The target was the photosystem I assembly protein Ycf3 from Prosthecochloris, possibly one domain of it; proteins of this family help to build photosystem I. Every structure and every ranking described here was computed, and nothing was measured at the bench.

Target sequence: MSKICRLLILLLALHQLPLHASSGDARQHLASAYDLHRQGKTREAITRYTQAIAEHTGCIEAYQMRGAASHKLGQFSKAIADYSKVIELGDKYFKAAGHFNRGTAYFDKGEYNRAIEDFTEAISLDKKMTSAYMHRAIARSRAGDKSGMLEDLEEASSRGDLEARALLQGNVR

Starting binder sequence: MKKLSKETIEKISELVEVYMYKWRVEGESLDKVIDEAGDILVEEIGIPPEDAVLLEIRIETFFNAYTNYPLPKEKFKEILENS

Computed backbone of the complex, before any changes:
């Protein structure tokens, strides 16, 4: 086959490629990224999550997991940006999870009032999200709101959170 | 990911309940329970490996957000049905 024929075949293939990657390609990168992430290869995982997103910009799972990977590395502003995409793109369940996770990133960044706002929104979207009550209690403690902290500890304890129960009983210093 | 049948959603729901118990009651690590649940999704339930990662991430997210009593089985069914 002549070089001209190979070039024409390549150009026709490039012309027929979708303007964006198929969801199948994004899932392969997501699966590889998640495997790397579980092995503790967090920076490599971020690269592969980024490839998954480039191939499917609506890949909520990739934003959530890249946010978690960035968060683990202390890159809180990058985590917040990715969790904000989860909030933007997600259904009610993913919006609640996105708010919860962004709240934890704001908390670790030291922005306790913004963390409280995000935990509050997660609870508003899903009152059964027990981790959000516990995390809001801790954020309220750091923000100097003791009565709000105690209310949230009581709610978390009533929903089965053992740490909240211990804190209310004075068993943890 | 293909829309899951009612039978498959029920199987995944039961899997989630079993592995939530292993995590919260038996004290197995989250990483271990997610890996084992993922193996069951592929090997026993027959979820294609590329789709299994989507479910594993949803399960991990669910476990982080719903760590308490009562068991979360019906909530996770609702999540799958509305995906």

The binder was a helical miniprotein, and in its predicted complex most of the contact came from its third helix. Near the start of that helix, binder Asp51 paired with target Arg27, and Val53 lay against target Leu30, Ala31 and Tyr34. Binder Ile57 sat among target Leu30, Tyr34, Glu61 and Met65, with Leu54 beside Arg27 and Glu61. Binder Glu56 rested on target Tyr34, and Glu60 hydrogen-bonded to it. Binder Arg58 formed a salt bridge with target Glu61, lay on Phe94 and hydrogen-bonded to Tyr93 through its backbone, as did Phe62. In the loop that follows, binder Tyr66 covered target Asp126 and Met129. The second helix added acidic Asp31 and Asp35, both paired with target Arg38, and Ile34 lying against the same arginine. This design was the running best when the trials began.

Trial 1: A65I and K75E

Trial 1 joined A65I, at the end of the third helix, to K75E on the fourth, and it ranked about level with the running best. Binder Ala65 had only grazed target Met129 and Ser131. Ile65 lay against Ala97, Phe100 and Met129, with a backbone hydrogen bond to Ser131, while Glu75 paired with target Arg142. The whole pose moved, and binder Leu54 left Arg27 as Glu50 reached it. The added contacts do not explain why the rank stayed put. Neither mutation was carried forward.

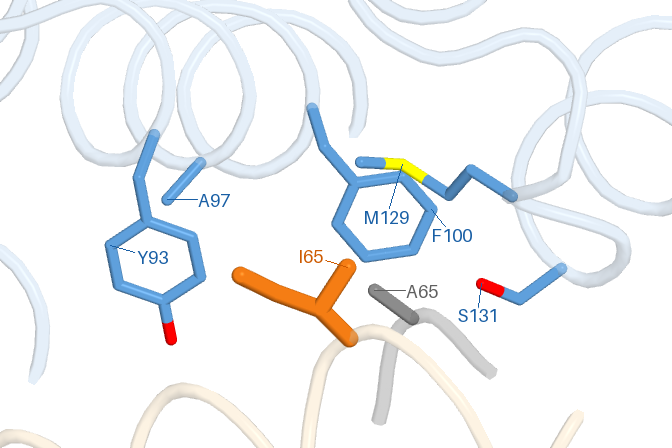
Binder A65I beside target Ala97, Phe100, Met129 and Ser131, with the old side chain in gray, the new one in orange and the target's residues in blue. Here and below, any dashes link polar atoms that lie close in one sampled model; some don't hold up in repeat predictions, and the text doesn't count them.

Trial 2: D31Q, I34W, R58I and N68D

Trial 2 combined D31Q and I34W on the second helix, R58I on the third and N68D in the loop after it; it ranked worse than the running best. Binder Asp31 and Ile34 had both engaged target Arg38, and Arg58 had engaged Glu61, Tyr93 and Phe94, whereas Asn68 had no lasting partner. The model gave no reliable placement for the variant, so its new contacts are unknown. Two charged residues became uncharged, which may have cost pairing with Arg38 and Glu61, but the four changes cannot be separated. None was kept.

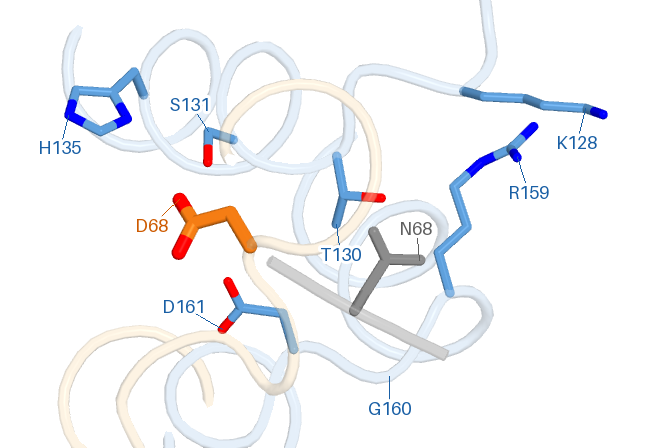
Binder N68D near target Lys128, Ser131, Arg159 and Asp161, with the variant laid onto the earlier design's pose.

Trial 3: R58W

Trial 3 tested R58W alone, in the middle of the third helix, and it ranked about the same as the running best. Binder Arg58 had held target Glu61 by a salt bridge and lain on Phe94. Trp58 instead lay against target Leu11 and His15 and kept a hydrogen bond to Glu61, in a pose that had shifted. A large aromatic side chain that can also hydrogen-bond may have offset the lost charge pairing. Arg58 stayed in the running best.

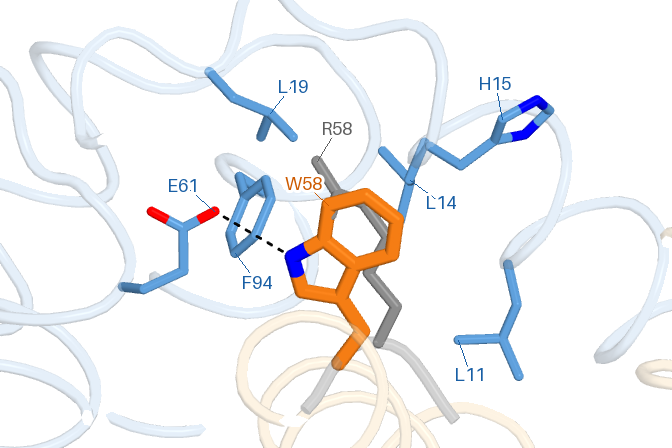
Binder R58W with target Leu11, His15, Glu61 and Phe94.

Trial 4: L30E

Trial 4 changed one residue of the second helix, L30E, and ranked worse than the running best. Binder Leu30 had made only marginal contact with target Arg38, and no trustworthy pose was predicted for Glu30. An acidic residue near an arginine might have been expected to help, so the known contacts do not account for this result. Leu30 was retained.

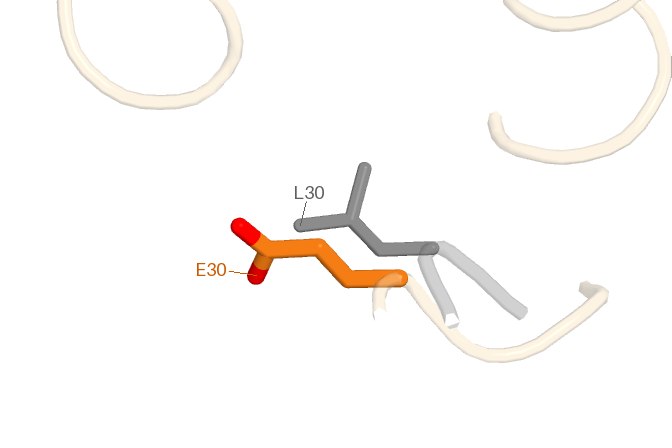
Binder L30E, where no target residue was close enough to be drawn.

Trial 5: E56S, I57L, Y66D and Y69I

Trial 5 brought together E56S and I57L on the third helix with Y66D and Y69I in the loop beyond it, and it ranked far worse than the running best. Binder Glu56 had rested on target Tyr34, Ile57 had sat among Leu30, Tyr34, Glu61 and Met65, and Tyr66 had covered Asp126 and Met129; Tyr69 had only brushed Arg159. The variant's own placement was too uncertain to read. Asp66 would have set a negative charge near target Asp126, a plausible source of repulsion, though any of the four could have contributed. All were dropped.

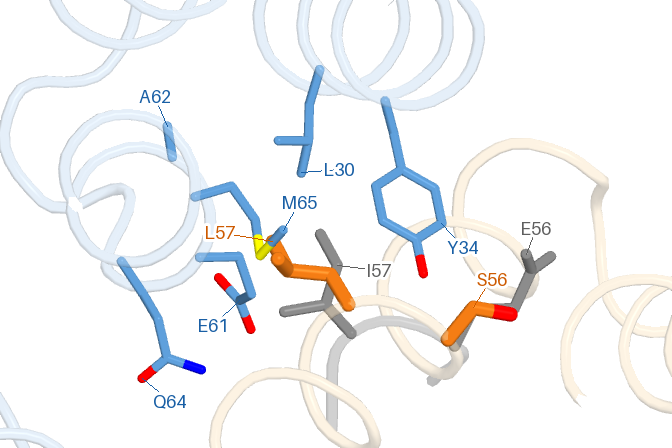
Binder I57L and E56S around target Leu30, Tyr34, Glu61 and Met65, with the variant laid onto the earlier design's pose.

Trial 6: M1E

Trial 6 made the single mutation M1E at the binder's first residue, and it ranked about level with the running best. Binder Met1 had grazed target Arg27; Glu1 grazed His20 instead. The pose moved, bringing binder Asp51 and Leu54 against target Leu19 and Glu50 against Arg27. A position with such slight contact before and after probably had little influence. Met1 was kept.

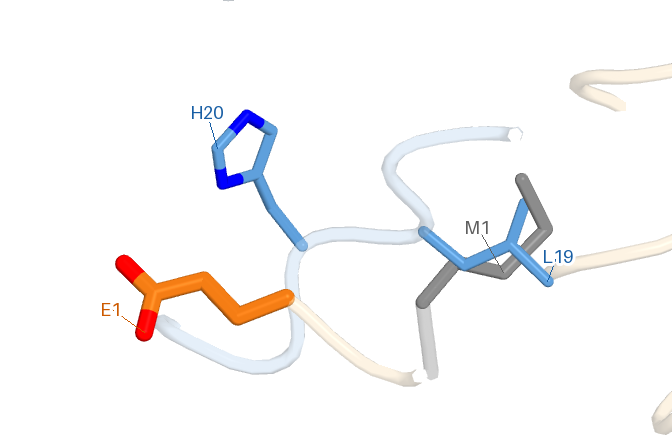
Binder M1E near target Leu19 and His20, with the old binder laid onto the new pose.

Trial 7: L54V

Trial 7 tested L54V alone on the third helix, and its rank was about equal to that of the running best. Binder Leu54 had lain against target Arg27 and Glu61, and Val54 kept only Glu61, in a somewhat shifted pose. Both side chains are greasy and valine is only a little smaller, which may be why so little changed. Leu54 remained in place.

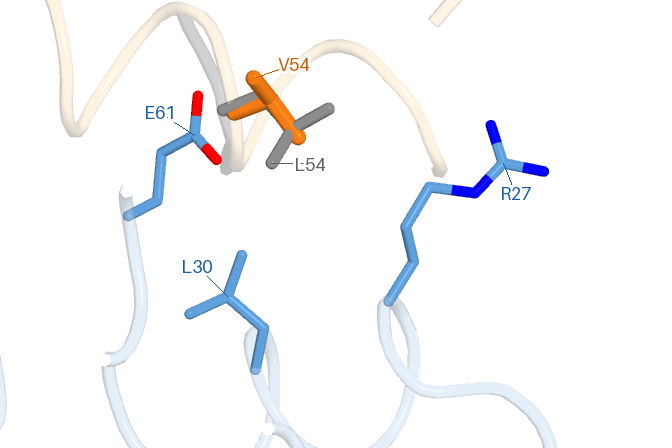
Binder L54V with target Arg27, Leu30 and Glu61.

Trial 8: R58H and N64Q

Trial 8 paired R58H with N64Q, both on the third helix, and ranked about the same as the running best. His58 gave up the salt bridge to target Glu61 and the backbone bond to Tyr93, but it hydrogen-bonded to Glu61 and still lay on Phe94. Binder Asn64 had only brushed Phe100 and Ser131, while Gln64 formed a backbone hydrogen bond to Ser131. Nearby, binder Thr67 gained hydrogen bonds to target Thr130. Histidine is both polar and aromatic, so it may have kept part of arginine's role. Neither mutation was carried forward.

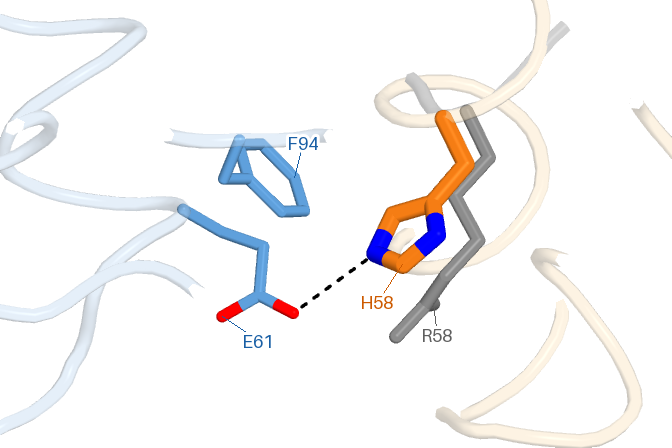
Binder R58H with target Glu61 and Phe94.

Trial 9: T61V and A65F

Trial 9 combined T61V and A65F near the end of the third helix, and it ranked about level with the running best. Binder Thr61 had lain on target Gln64; Val61 did too and added Tyr93. Phe65 spread over target Tyr93, Ala97, Phe100 and Met129, where Ala65 had barely reached the surface, and its backbone bonded to Ser131. Why this fuller packing brought no predicted gain is not evident from the contacts. Thr61 and Ala65 were retained.

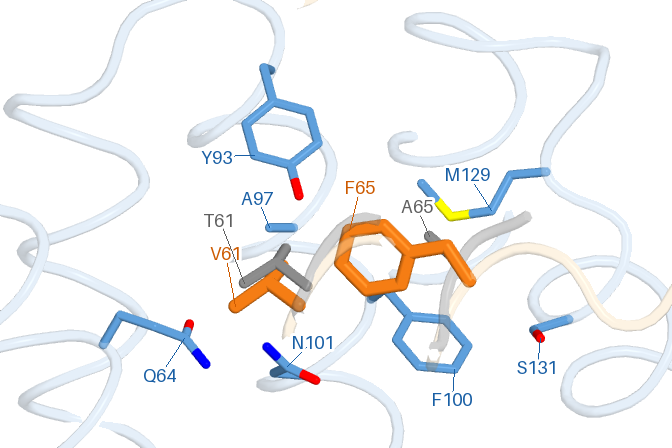
Binder A65F and T61V among target Gln64, Tyr93, Phe100 and Met129.

Trial 10: L54R, I57R, E60L and N64V

Trial 10 placed L54R, I57R, E60L and N64V along the third helix, and it ranked far worse than the running best. Binder Leu54 and Ile57 had supplied greasy contact near target Leu30, Tyr34, Glu61 and Met65, Glu60 had hydrogen-bonded to Tyr34, and Asn64 had been marginal. No dependable pose emerged for the variant. Arginine at 57 would have put a charge beside Leu30 and Met65, a likely handicap, but the group cannot be pulled apart. The helix went back to its earlier sequence.

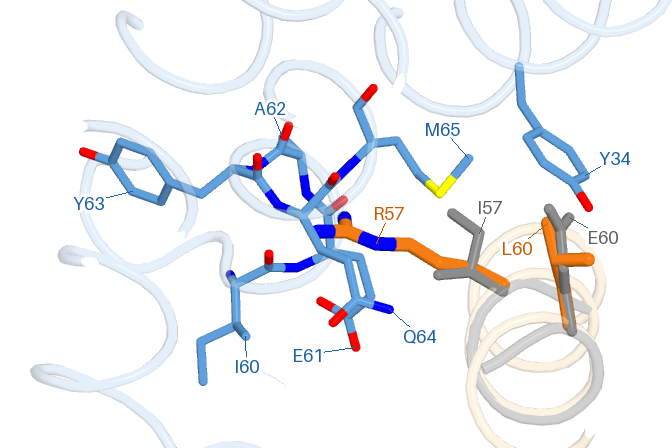
Binder I57R and E60L near target Tyr34, Glu61 and Met65, with the variant laid onto the earlier design's pose.

Trial 11: D35Y, R58H, A65W and Y66W

Trial 11 joined D35Y on the second helix to R58H and A65W on the third and Y66W just after it, and it ranked far worse than the running best. Binder Asp35 had formed a salt bridge with target Arg38, Arg58 had met Glu61, Tyr93 and Phe94, and Tyr66 had covered Asp126 and Met129. The new arrangement could not be placed with confidence. D35Y removed a negative charge facing Arg38, which may have hurt; R58H had held level in Trial 8, alongside N64Q. The individual shares remain unknown, and all four were dropped.

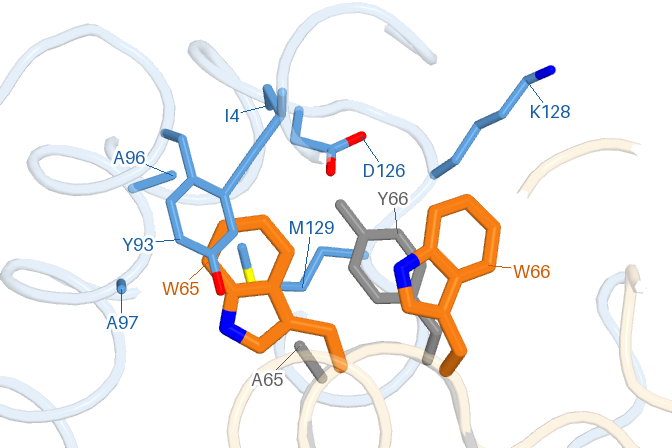
Binder A65W and Y66W near target Tyr93, Ala97, Asp126 and Met129.

Trial 12: I57S, T61R, A65L and Y69F

Trial 12 combined I57S, T61R and A65L on the third helix with Y69F in the loop, and it ranked far worse than the running best. Binder Ile57 had filled the space among target Leu30, Tyr34, Glu61 and Met65, and Thr61 had lain on Gln64; Ala65 and Tyr69 had touched the target only lightly. The prediction offered no firm pose. Serine is small and polar, so it would probably have filled the site of Ile57 poorly, though the other three changes may have mattered as well. None was kept.

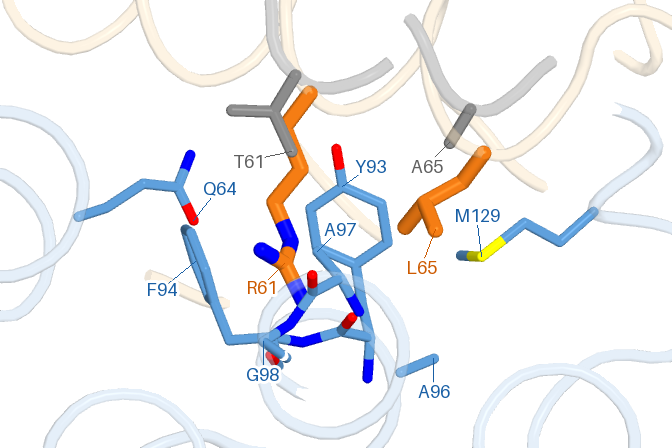
Binder A65L and T61R near target Gln64, Tyr93, Ala97 and Met129, with the variant laid onto the earlier design's pose.

Trial 13: M1Q, D35H, L54A and F62A

Trial 13 grouped M1Q, D35H, L54A and F62A, spread over the first residue and the second and third helices, and ranked worse than the running best. Binder Asp35 had paired with target Arg38, Leu54 had lain on Arg27 and Glu61, and Phe62 had bonded to Tyr93 through its backbone; Met1 had been marginal. Where the variant would sit remained unclear. Alanine at 54 offers less greasy surface than leucine, one possible cost among several. The mutations were not carried forward.

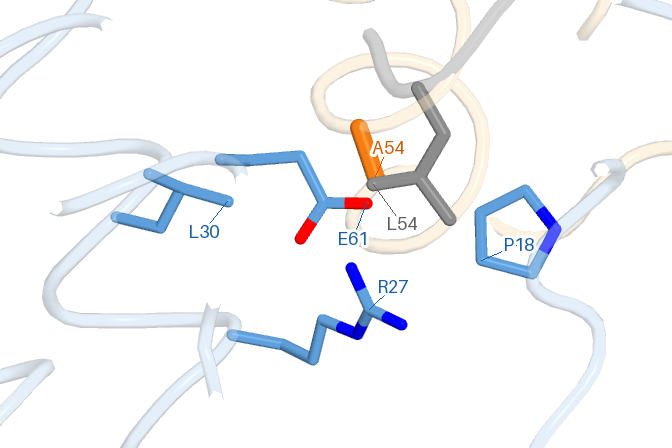
Binder L54A with target Pro18, Arg27, Leu30 and Glu61.

Trial 14: D31M, I34V, E56F and N68P

Trial 14 combined D31M and I34V on the second helix, E56F on the third and N68P in the loop, and it ranked about the same as the running best. Met31 lost the salt bridge to target Arg38 but kept the backbone hydrogen bond, and it lay on Gln39. Val34 still covered Arg38, Phe56 still covered Tyr34, and Pro68 found Asp161. Much of the earlier contact survived, which may be why the rank held. The running best was left unchanged.

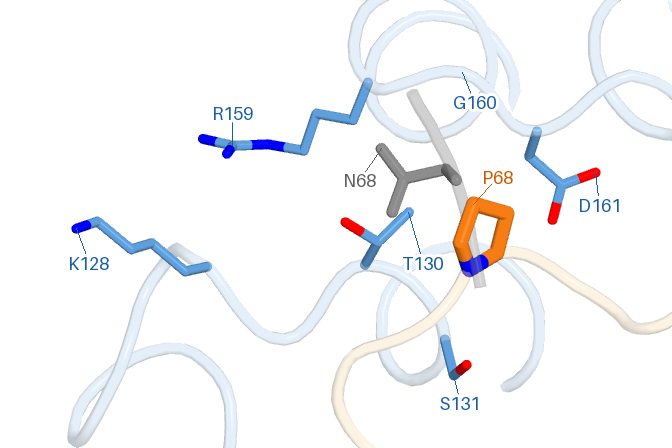
Binder N68P near target Lys128, Ser131, Arg159 and Asp161.

Trial 15: L54N and E60I

Trial 15 paired L54N with E60I on the third helix, and it ranked worse than the running best. Binder Leu54 had lain on target Arg27 and Glu61, and Glu60 had hydrogen-bonded to Tyr34. The variant had no pose firm enough to interpret. Isoleucine cannot hydrogen-bond through its side chain, so the link to Tyr34 was probably lost, but L54N may have contributed too. Both were set aside.

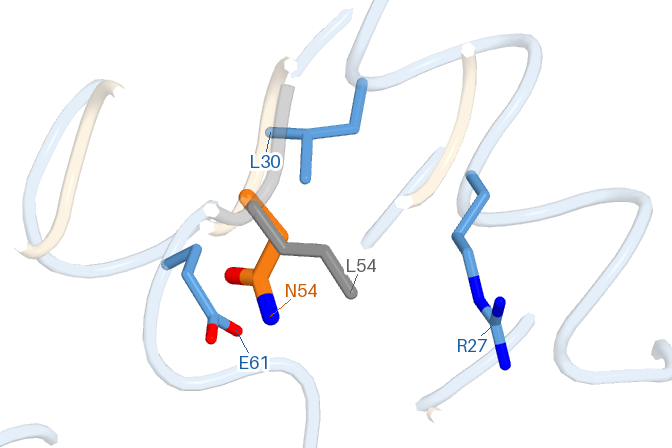
Binder L54N with target Arg27, Leu30 and Glu61, with the variant laid onto the earlier design's pose.

Trial 16: A65N

Trial 16 tested A65N alone at the end of the third helix, and it ranked far better than the running best. Binder Ala65 had only grazed target Met129 and Ser131; Asn65 lay on Met129 and hydrogen-bonded to Ser131 through its backbone, in a shifted pose. Because Phe65 had made similar backbone bonds in Trial 9 without a better rank, these contacts do not explain the size of the gain. A65N was carried forward, and the design containing it became the running best.

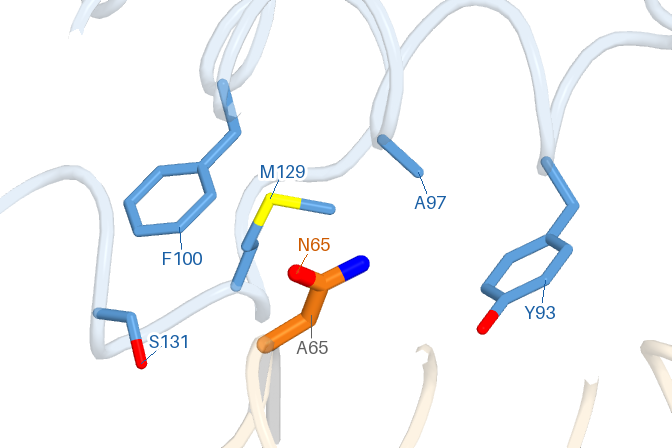
Binder A65N with target Ala97, Phe100, Met129 and Ser131.

Trial 17: I34M, E56S, T67P and P70K

Trial 17 added I34M on the second helix, E56S on the third, and T67P and P70K in the loop to the design with Asn65, and it ranked better than the running best. Met34 only skimmed target Tyr34 and Arg38, Ser56 still rested on Tyr34, and Lys70, like Pro70, had no steady partner. Pro67 gave up hydrogen bonds to target Thr130 and Asp161. The salt bridges from binder Asp35 to Arg38 and from Arg58 to Glu61 also went, while Asp35 bonded to the backbone of target Met1 and Arg58 lay on Tyr93. With losses this visible, the contacts do not explain the better rank, nor which mutation mattered. All four were carried forward.

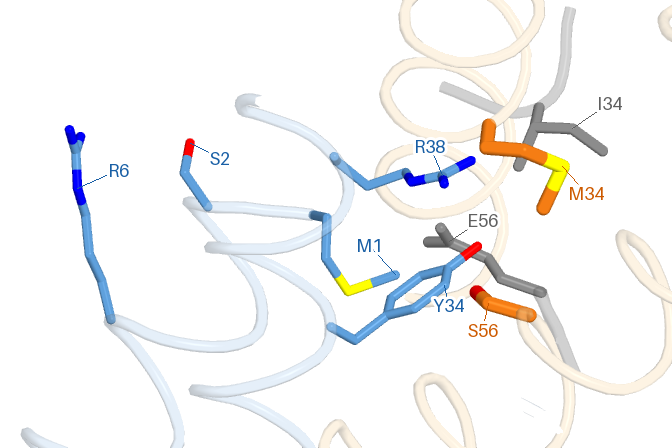
Binder E56S and I34M near target Met1, Tyr34 and Arg38.

Trial 18: N65A and S83M

Trial 18 joined N65A, which restored the original alanine, to S83M at the binder's last residue, and it ranked better than the running best. Ala65 left target Ala97 but kept Phe100 and the backbone hydrogen bond to Ser131, a bond that does not need the asparagine side chain. Met83, like Ser83, barely reached target Asp91. Elsewhere, binder Thr61 moved onto target Phe94, Phe62 onto Tyr93, and Asn64 hydrogen-bonded to Asn101. The two mutations were not tested apart, so the gain belongs to the pair. Both were carried forward.

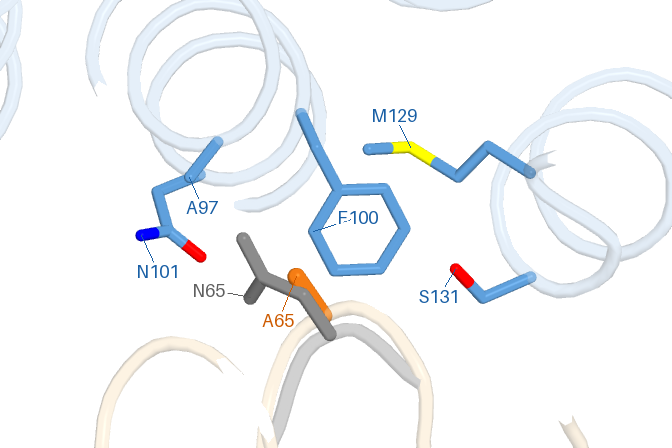
Binder N65A with target Ala97, Phe100, Met129 and Ser131.

The final design

The design from Trial 18 was the overall best and ranked far better than the start. It differed from the start by I34M, E56S, T67P, P70K and S83M, with alanine back at position 65.

Final binder sequence: MKKLSKETIEKISELVEVYMYKWRVEGESLDKVMDEAGDILVEEIGIPPEDAVLLSIRIETFFNAYPNYKLPKEKFKEILENM

Its predicted interface was confident. Binder Asp31 and Glu60 paired with target Arg38, Asp51 with Arg27, Arg58 with Asp91 and Lys75 with Asp126. Ile57 kept its place among Leu30, Tyr34, Glu61 and Met65.

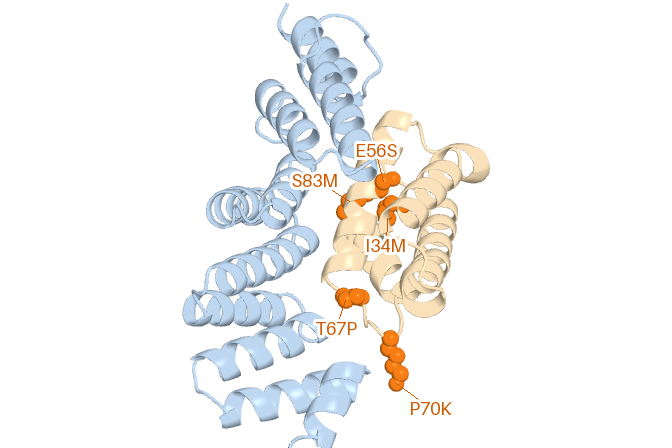
The whole final complex, with the target in pale blue, the binder in pale orange and the side chains that differ from the start as orange spheres.

What this target wants from a binder

The predictions favored a third helix with a greasy center. Ile57 was in every design that held level or improved, while leucine, arginine and serine there appeared only in groups that ranked far worse, so keeping it is prudent though not proven. Position 54 accepted valine; alanine, asparagine and arginine all came in losing groups.

Around that center, acidic residues suited target Arg27 and Arg38. Asp51 and Glu60 are worth keeping, as is Asp35, whose replacements appeared only in losing groups. Asp31 looked less strict, since a group with methionine there held level. Position 58 was tolerant, with tryptophan level alone and histidine level beside N64Q.

Position 65 depended on its surroundings: asparagine helped greatly in the starting design, yet alanine, together with S83M, ranked better later. Larger greasy residues there never brought a gain. Tyr66 is best left alone, as both of its replacements fell in groups that ranked far worse. L30E, tested by itself, is the clearest change to avoid.